Predicted interface of a minibinder with a Bacteroidota mechanosensitive ion channel family protein

The target is a mechanosensitive ion channel family protein from Bacteroidota, and the sequence given may be only one domain of it. Structures and outcomes alike were computed: the verdicts below come from predicted interfaces, not from measured affinities.

Target sequence: MSIEKARKVAIDTMLTHPLILKTPAPEVNVLKVGDGMVTLAIRPYCAQENYWDVYFQIQEAIKSAFDSNGIAGPVPHRVLISKPA

Starting minibinder sequence, the first parent: SIKHLPYDPVLLIPGKDGGGFSEEEEKAAKEAREAAMRAYLKELAEKNGLDPSEVDDMNLDELREYWQKNKKKLKVDDEPVYINMKVIMPLQ

Folding the sequences together gives this model.
């Protein structure tokens, strides 16, 4: 349930962002579910000159939209998240 | 064609009371974003005749300012690029 809402909120957020292209369409895929966590791949497209603007703005927009829509559920038991290599 | 730059961001979404990730995890995600931007701008500088060592000691805010000052030199065409953002969050 919350994954489906998260997908919809993320897509709507990207479709309303002035620097994110509608064609190609933004994508959301579930990469991993486990250990009380879910990992999504969120893929906006943009003009190259807007890359870093979108890079930071999409993080802020997604976090804000998820907060507003109550996407973050109850905190699970603490989980260990490895640093990227 | 559509270009993917190899610096995928990781966004950590805490639970409703702000928990779910350690301070070290939050710091690692922030450092990864900074390192990604620095690496990109160093490569950009090398390819465009700028001094790549200029960004070695910049923090994220300074890197973002450097980008704003120099992004005109990046405009080679209008073909789209994409970002592959990883979002990690507690399950409902």
């Amino acid at each position: 349930m919350s994954i489906e809402k998260a997908r919809k909120v993320a897509i709507d957020t990207m479709l309303t962002h002035p620097l994110i292209l509608k064609t190609p369409a933004p994508e959301v895929n579930v990469l991993k579910v486990g250990d009380g966590m879910v990992t999504l791949a969120i893929r906006p497209y943009c003009a190259q000159e807007n890359y870093w603007d979108v890079y930071f703005q999409i993080q802020e927009a997604i976090k804000s939209a998820f907060d507003s829509n109550g996407i973050a559920g109850p905190v699970p038991h603490r989980v260990l998240i490895s640093k990227p290599a | 064609s559509i270009k993917h730059l190899p610096y995928d961001p990781v966004l950590l979404i805490p639970g409703k009371d702000g928990g779910g990730f350690s301070e070290e995890e939050e710091k690692a995600a922030k450092e990864a974003r900074e390192a990604a931007m620095r690496a990109y701008l160093k490569e950009l500088a090398e390819k465009n005749g700028l001094d790549p060592s200029e960004v070695d000691d910049m923090n994220l805010d300074e890197l973002r300012e450097y980008w704003q000052k120099n992004k005109k030199k990046l405009k080679v065409d209008d073909e789209p690029v994409y970002i592959n953002m990883k979002v990690i969050m507690p399950l409902q």

The first candidate carried two loop edits, L5->Q and K16->R. In the parent, binder L5 lay against target Y51, and the backbone of K16 hydrogen-bonded to the backbone of target G73. The candidate was predicted to bind the target about as tightly as the parent, which was kept. Q5 still reached Y51, and R16 kept the backbone bond while also touching target G73 and P74. Arginine preserves the positive charge of lysine, which probably explains the small effect.

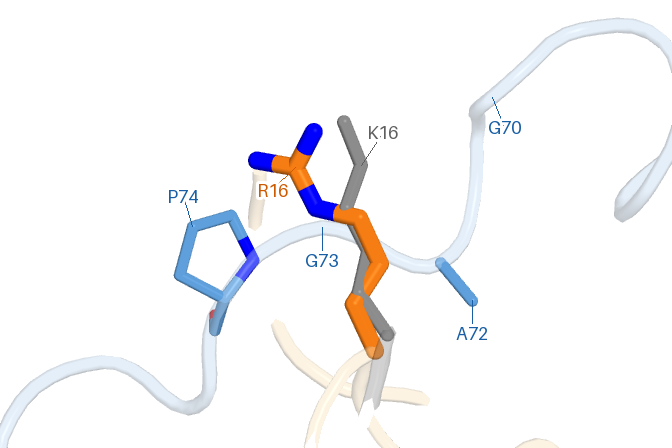
Close-up of K16->R, with the old side chain gray, the new one orange and target residues G70, A72, G73 and P74 blue. Dashes in these pictures mark polar contacts in a single prediction; the text follows the consensus of the predictions, so the two can differ.

The next candidate combined F21->M in a loop, E25->Q in the first helix and K71->R in the third helix. Binder F21 had touched target M37, E25 had no lasting contact, and K71 had formed a salt bridge with target D53. Together the edits were predicted to be neutral for affinity, and the parent stayed. M21 lost the contact with M37, while R71 kept the salt bridge and added a hydrogen bond to the backbone of target E49. The retained charge pairing may have offset the lost contact.

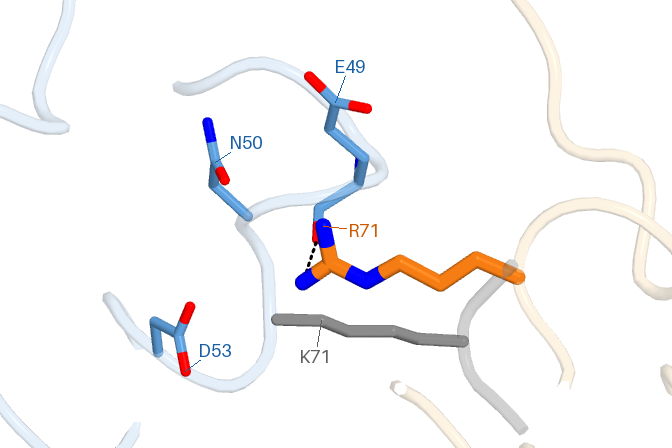
Close-up of K71->R with target residues E49, N50 and D53.

Another candidate carried I13->V in the first strand, E79->A in a loop and P90->I in the third strand. Binder I13 had rested against target K63 and F66, E79 had only grazed Q48, and P90 had touched M37 and P76. The prediction for this set was affinity-neutral, so the parent was unchanged. The shorter V13 lost K63 and F66, A79 still grazed Q48, and I90 kept M37 but not P76. All three new side chains are apolar, and the modelled interface apparently absorbed the changes.

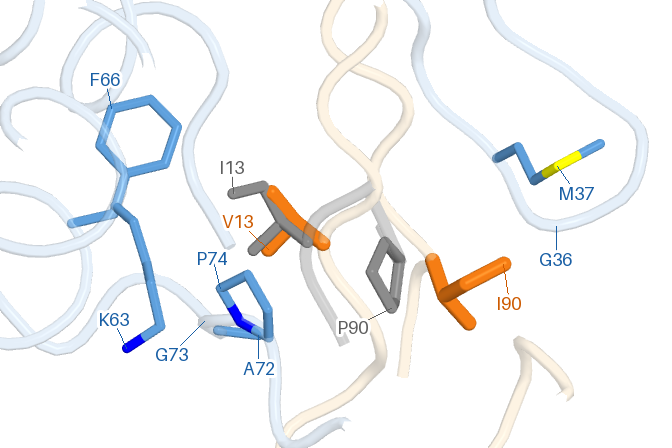
Close-up of P90->I and I13->V with target residues G36, M37, K63, F66, A72, G73 and P74.

D8->E in a loop and R64->A in the third helix came next. Binder D8 had brushed target Y55, and R64 had lain along F56. Predicted target affinity versus the parent was lower, and neither edit was kept. E8 still brushed Y55, but A64 had no lasting contact with the target. The loss of the long arginine side chain from F56 is the likelier cause, although the edits were not tested apart.

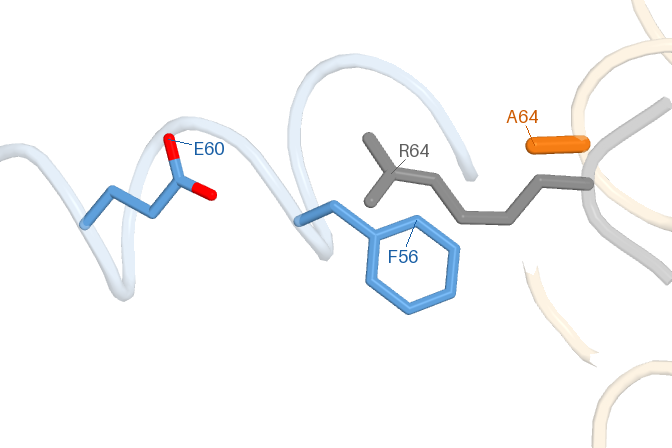
Close-up of R64->A with target residues F56 and E60.

K16->E was then tried alone, reversing the charge at the loop position whose backbone had bonded to that of target G73. Predicted binding strength seemed level with the parent, which was retained. E16 lost that backbone bond and made only marginal contact with target G73, P74 and V75, while binder Y7 gained a contact with W52. With arginine also tolerated here, this position appears to depend little on side-chain charge.

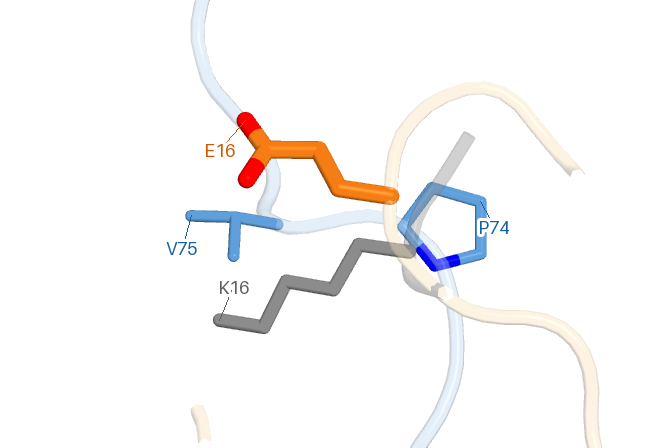
Close-up of K16->E, with the old binder laid onto the new pose and target residues P74 and V75 shown.

I13->L in the first strand was paired with E25->D in the first helix. Binder I13 had touched target K63 and F66, while E25 had no lasting contact. The candidate was expected to equal the parent in binding the target, and the parent stayed. L13 held K63 and F66 and added A72, and D25 remained without lasting contact. Both edits conserve chemical character, one apolar and one acidic, in keeping with the flat result.

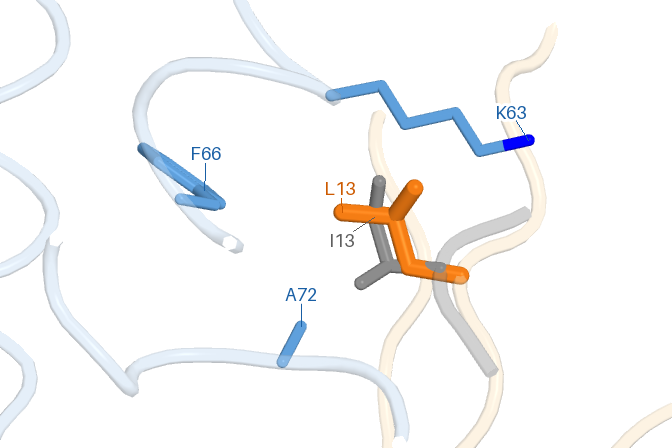
Close-up of I13->L with target residues K63, F66 and A72.

V10->T in the first strand and F21->A in a loop formed the following candidate. Binder V10 had lightly touched target Q59, and F21 had covered M37. This candidate, too, was predicted to bind about as tightly as the parent, and the edits were not carried forward. T10 kept its light contact, while A21 lost M37. Methionine had also lost that contact without a predicted penalty, so the aromatic side chain at position 21 seems dispensable in the model.

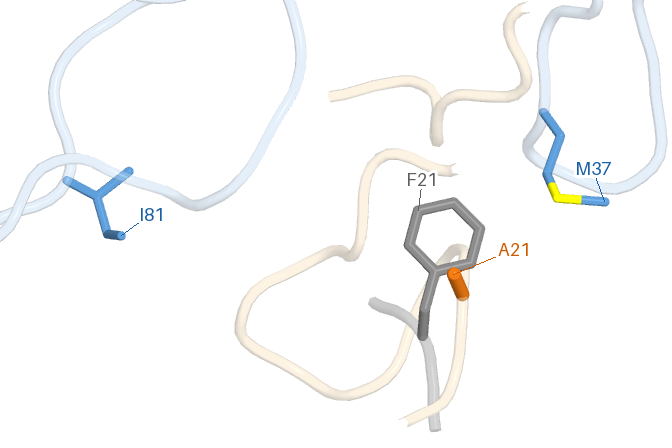
Close-up of F21->A with target residues M37 and I81.

The next pair was L74->P and L91->A, both in loops. Binder L74 had no lasting contact. L91 touched target I3, V33, G36, M37 and V38, and its backbone bonded to that of G36. The edits were predicted to be neutral for affinity, leaving the parent in place. P74 made no lasting contact, and A91 kept the backbone bond and touched only G36 and M37. The surviving backbone bond may have cushioned the loss of apolar surface.

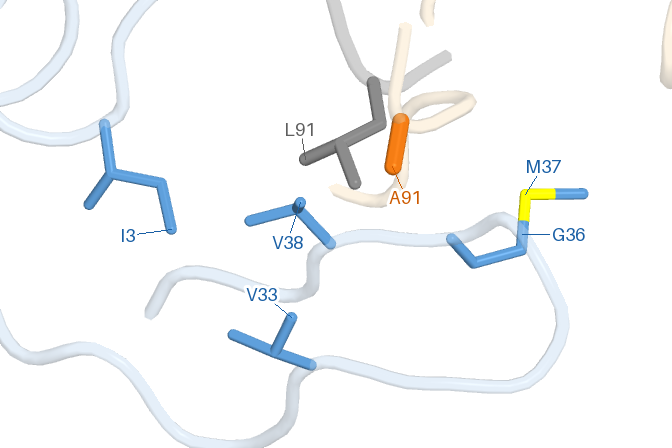
Close-up of L91->A with target residues I3, V33, G36, M37 and V38.

A36->S in the first helix and P80->E in the second strand followed. Binder A36 had lightly touched target W52, and P80 had grazed L21 and C46. The prediction for this pair was strongly affinity-enhancing, and both edits passed into a new parent. S36 lightly touched W52 and Y55, E80 lay more firmly against L21, and the backbone of neighboring binder E79 now bonded to that of target Q48. Removing proline's rigid ring may have helped that backbone pairing, but the pair does not show how much each edit contributed.

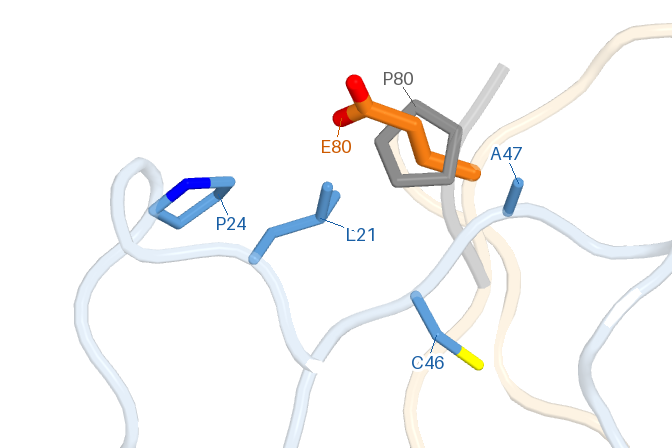
Close-up of P80->E with target residues L21, P24, C46 and A47.

On this parent, P9->Y in a loop was combined with L60->M and R64->I in the third helix. Binder P9 had touched target Y55 and Q59, while L60 and R64 had both rested on F56. Predicted target affinity versus the parent was far lower, and the parent stood. Y9 kept its contacts and added I81, and I64 held F56, but M60 lost it. The hydrogen bond from binder Q68 to target D53 also disappeared. The bulky tyrosine may have shifted the fit, though no single edit can be blamed.

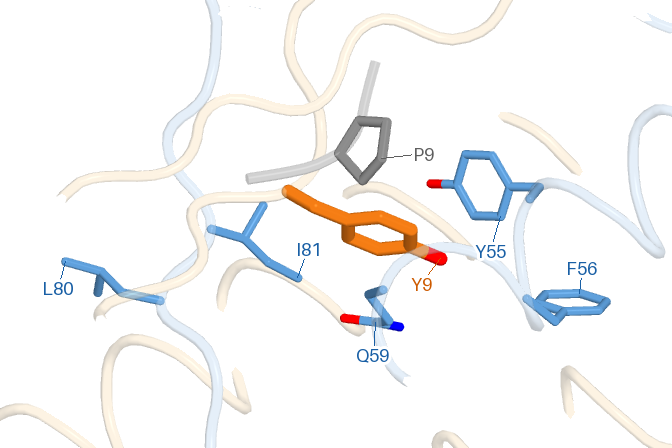
Close-up of P9->Y with target residues Y55, F56, Q59, L80 and I81.

The next candidate held L5->F and P9->A in loops and M89->F in the third strand. Binder L5 had touched target Y51, and P9 had touched Y55 and Q59. M89 had covered V38, L40, F66 and I71 while pairing with V38 through its backbone. Predicted binding strength seemed lower than for the parent, which was kept. F5 gained Q48, A9 lost Q59, and F89 gained A6 while keeping the earlier contacts. The added contacts do not explain the loss; the rigid ring at position 89 may fit less well than flexible methionine.

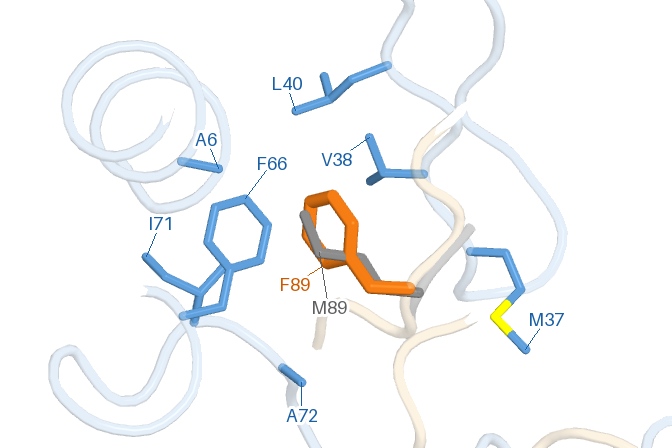
Close-up of M89->F with target residues A6, M37, V38, L40, F66, I71 and A72.

Q68->K in the third helix was tested by itself. Binder Q68 had hydrogen-bonded to target D53. The candidate was expected to equal the parent in binding the target, and the edit was not adopted. K68 came only lightly near D53 and the hydrogen bond was gone, while binder R33 gained a contact with F56. Lysine's charge is at least compatible with acidic D53, which may be why the lost bond cost little.

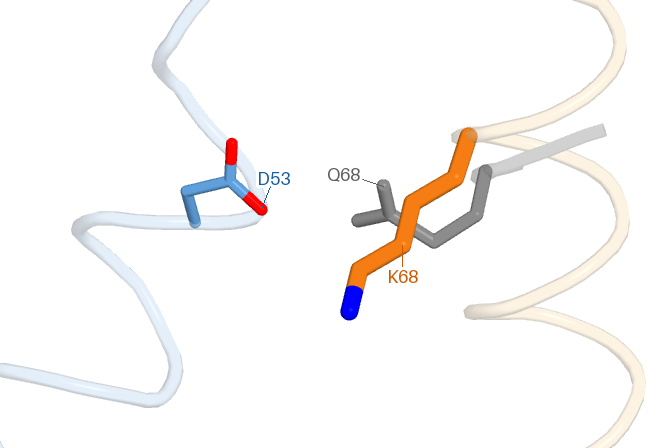
Close-up of Q68->K with target residue D53.

The same Q68->K edit then returned with R33->Q and A35->S, both in the first helix. Binder R33 had touched target Y55, A35 had no lasting contact, and Q68 had bonded to D53. This candidate was predicted to bind the target more tightly than the parent, and all three edits were carried into a new parent. Q33 kept Y55 and added a hydrogen bond to Q59, while S35 and K68 had no lasting contact. Because Q68->K alone had been neutral, the gain more likely came from the helix edits, perhaps through the polar match between Q33 and Q59.

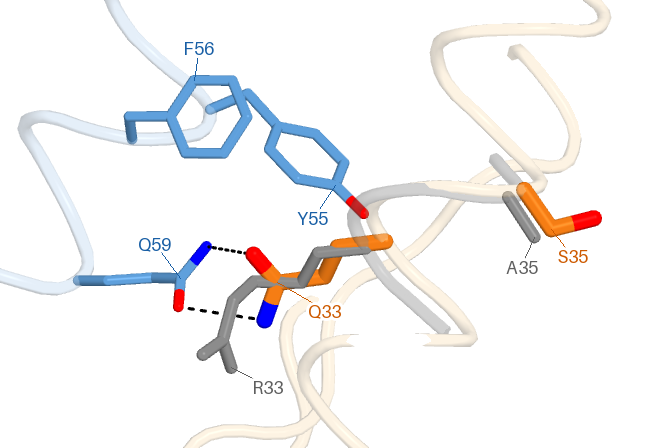
Close-up of R33->Q and A35->S with target residues Y55, F56 and Q59.

I2->M in a loop was next joined by Q33->E and M37->R in the first helix. Binder I2 had touched target P24 and Y45, Q33 had touched Y55 and bonded to Q59, and M37 had rested on W52 and F56. The set was predicted to reduce affinity sharply, and the parent remained. M2 and E33 kept the earlier contacts, and R37 added contact and a hydrogen bond with Y55. Binder Y7, however, lost its contacts with Y51 and W52. Placing a charge at largely apolar position 37 is a plausible cost, but the edits were not separated.

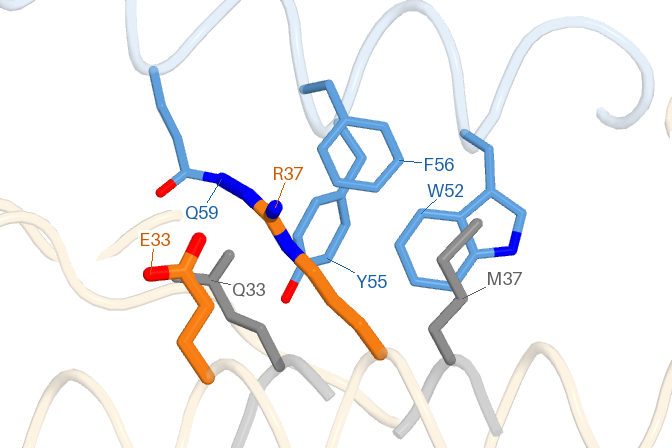
Close-up of M37->R and Q33->E with target residues W52, Y55, F56 and Q59.

Another candidate carried Q33->N in the first helix, M89->F in the third strand and Q92->S in the terminal loop. Binder Q33 had touched target Y55 and bonded to Q59, M89 had covered V38, L40, F66 and I71, and Q92 had grazed G70, G73 and P74. The prediction was strongly affinity-reducing, and no edit was kept. N33 hydrogen-bonded to Y55 and Q59, F89 added A6 and A72, and S92 still grazed G73 and P74. Binder Y7 again lost Y51 and W52. The direct contacts at the edited positions do not account for so large a drop.

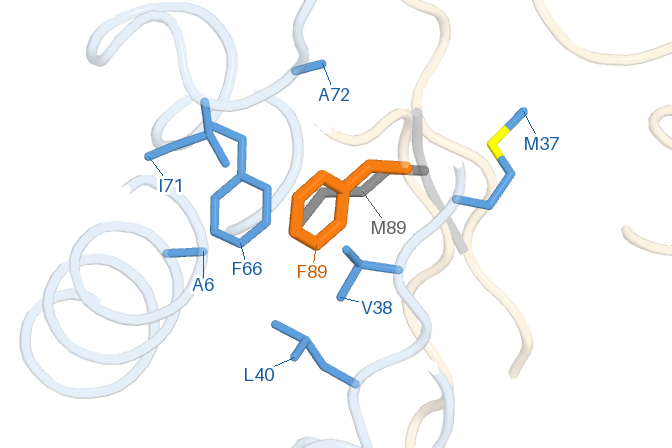
Close-up of M89->F with target residues A6, M37, V38, L40, F66, I71 and A72.

Y40->H in the first helix was examined alone. Binder Y40 had lain against target W52. Predicted target affinity versus the parent was higher, and the edit was carried into a new parent. H40 kept the contact with W52 and added a hydrogen bond to it, while binder W67 gained a contact with E49 and a hydrogen bond to D53. Histidine is both aromatic and polar, which probably suits W52. Here the predicted gain belongs to a single edit.

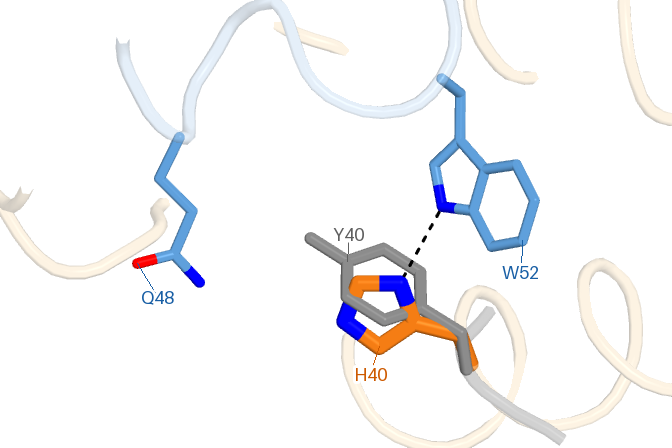
Close-up of Y40->H with target residues Q48 and W52.

M85->Q in the third strand and L91->F in a loop followed. Binder M85 had touched target I42, I58, Q59 and I62, with a backbone bond to I42. L91 had touched I3, G36, M37 and V38, with a backbone bond to G36. Predicted binding strength seemed level with the parent, which was retained. Q85 lost I58 and I62, while F91 gained V33; both backbone bonds survived. The apolar contact added by phenylalanine may have balanced the polar change at position 85.

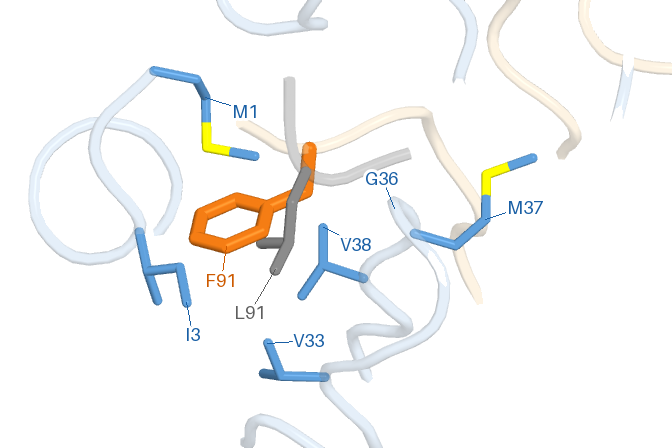
Close-up of L91->F with target residues M1, I3, V33, G36, M37 and V38.

P9->F in a loop was then combined with Q33->N and M37->P in the first helix. Binder P9 had touched target Y55 and Q59, Q33 had touched Y55 and bonded to Q59, and M37 had rested on W52 and F56. The candidate was expected to fall far short of the parent, which stayed. F9 added I58, but N33 kept only a hydrogen bond from its backbone to Y55, and P37 exchanged F56 for Y55. Binder I2 and L5 also lost their contacts. Proline tends to disrupt helices, a likely contributor that this set does not isolate.

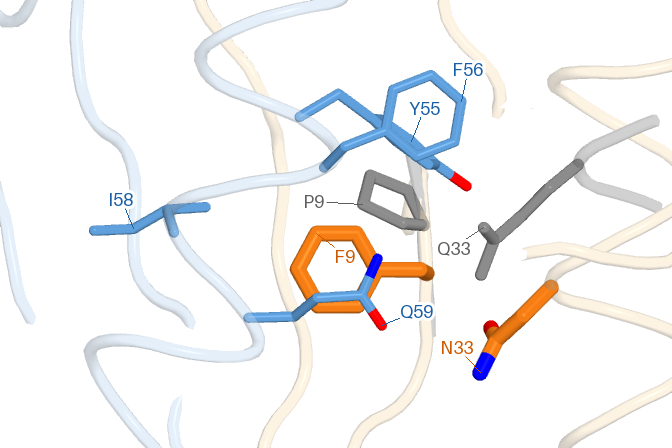
Close-up of P9->F and Q33->N with target residues Y55, F56, I58 and Q59.

Y82->Q in the second strand was paired with L91->M in a loop. Binder Y82 had touched target R43 and Y45; L91 had touched I3, G36, M37 and V38 and bonded to G36 through its backbone. The candidate was predicted to bind the target less tightly than the parent, and neither edit was adopted. Q82 kept its contacts and gained a hydrogen bond to Y45, while M91 gained S2, lost M37 and kept the backbone bond. Losing the aromatic ring beside R43 and Y45 may have mattered more than the new bond gave back.

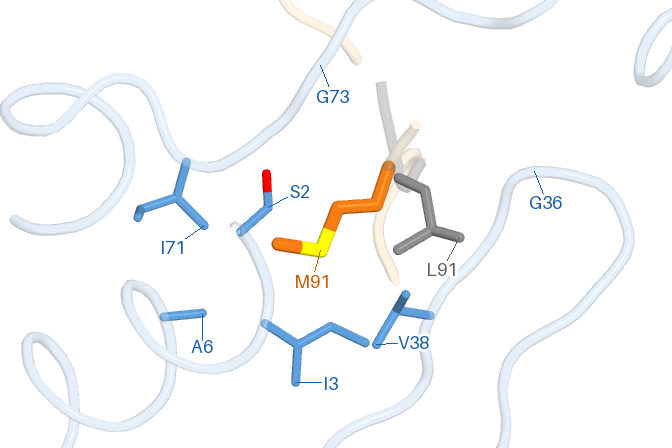
Close-up of L91->M with target residues S2, I3, A6, G36, V38, I71 and G73.

The best design overall was therefore the Y40->H candidate, which also carried A36->S, P80->E, R33->Q, A35->S and Q68->K. It was predicted to bind far more tightly than the starting design.

Final minibinder sequence: SIKHLPYDPVLLIPGKDGGGFSEEEEKAAKEAQESSMRAHLKELAEKNGLDPSEVDDMNLDELREYWKKNKKKLKVDDEEVYINMKVIMPLQ

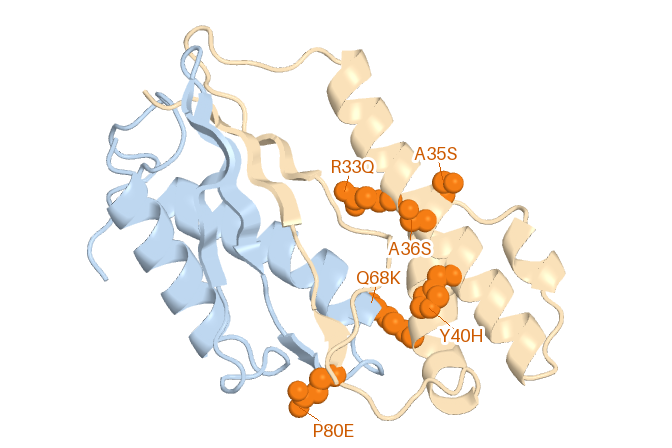
The whole final complex, with the target pale blue, the binder pale orange and the side chains that differ from the start shown as orange spheres.

For this target, the predictions favor a binder that joins strand pairing to a largely apolar helical face. Binder V81, I83, M85, V87, M89 and L91 pair through their backbones with target C46, P44, I42, L40, V38 and G36. Along the helices, M37, L60 and R64 cover F56, while M37, H40 and W67 meet W52. K71 adds a salt bridge with D53.

The clearest side-chain preference is at position 40, where histidine alone improved on tyrosine against W52. Glutamate at 80 and glutamine at 33 are also favored, but each arrived with other edits. Position 37 appears to want a flexible apolar side chain: arginine and proline there appeared only in much weaker candidates. Keeping contact with F56 from position 64 also looks prudent, although isoleucine kept it in a candidate that still failed.

The predictions also advise caution at position 9, where tyrosine, alanine and phenylalanine all appeared in weaker sets, and at 89, where phenylalanine did so twice. Replacing Q33 with glutamate or asparagine, or Y82 with glutamine, carries a similar but unisolated warning. Positions 13, 16, 21 and 68 tolerated change, as did 91 when alanine or phenylalanine was used. More contacts did not reliably mean stronger predicted binding, so a new contact is best weighed against the fit of the whole interface.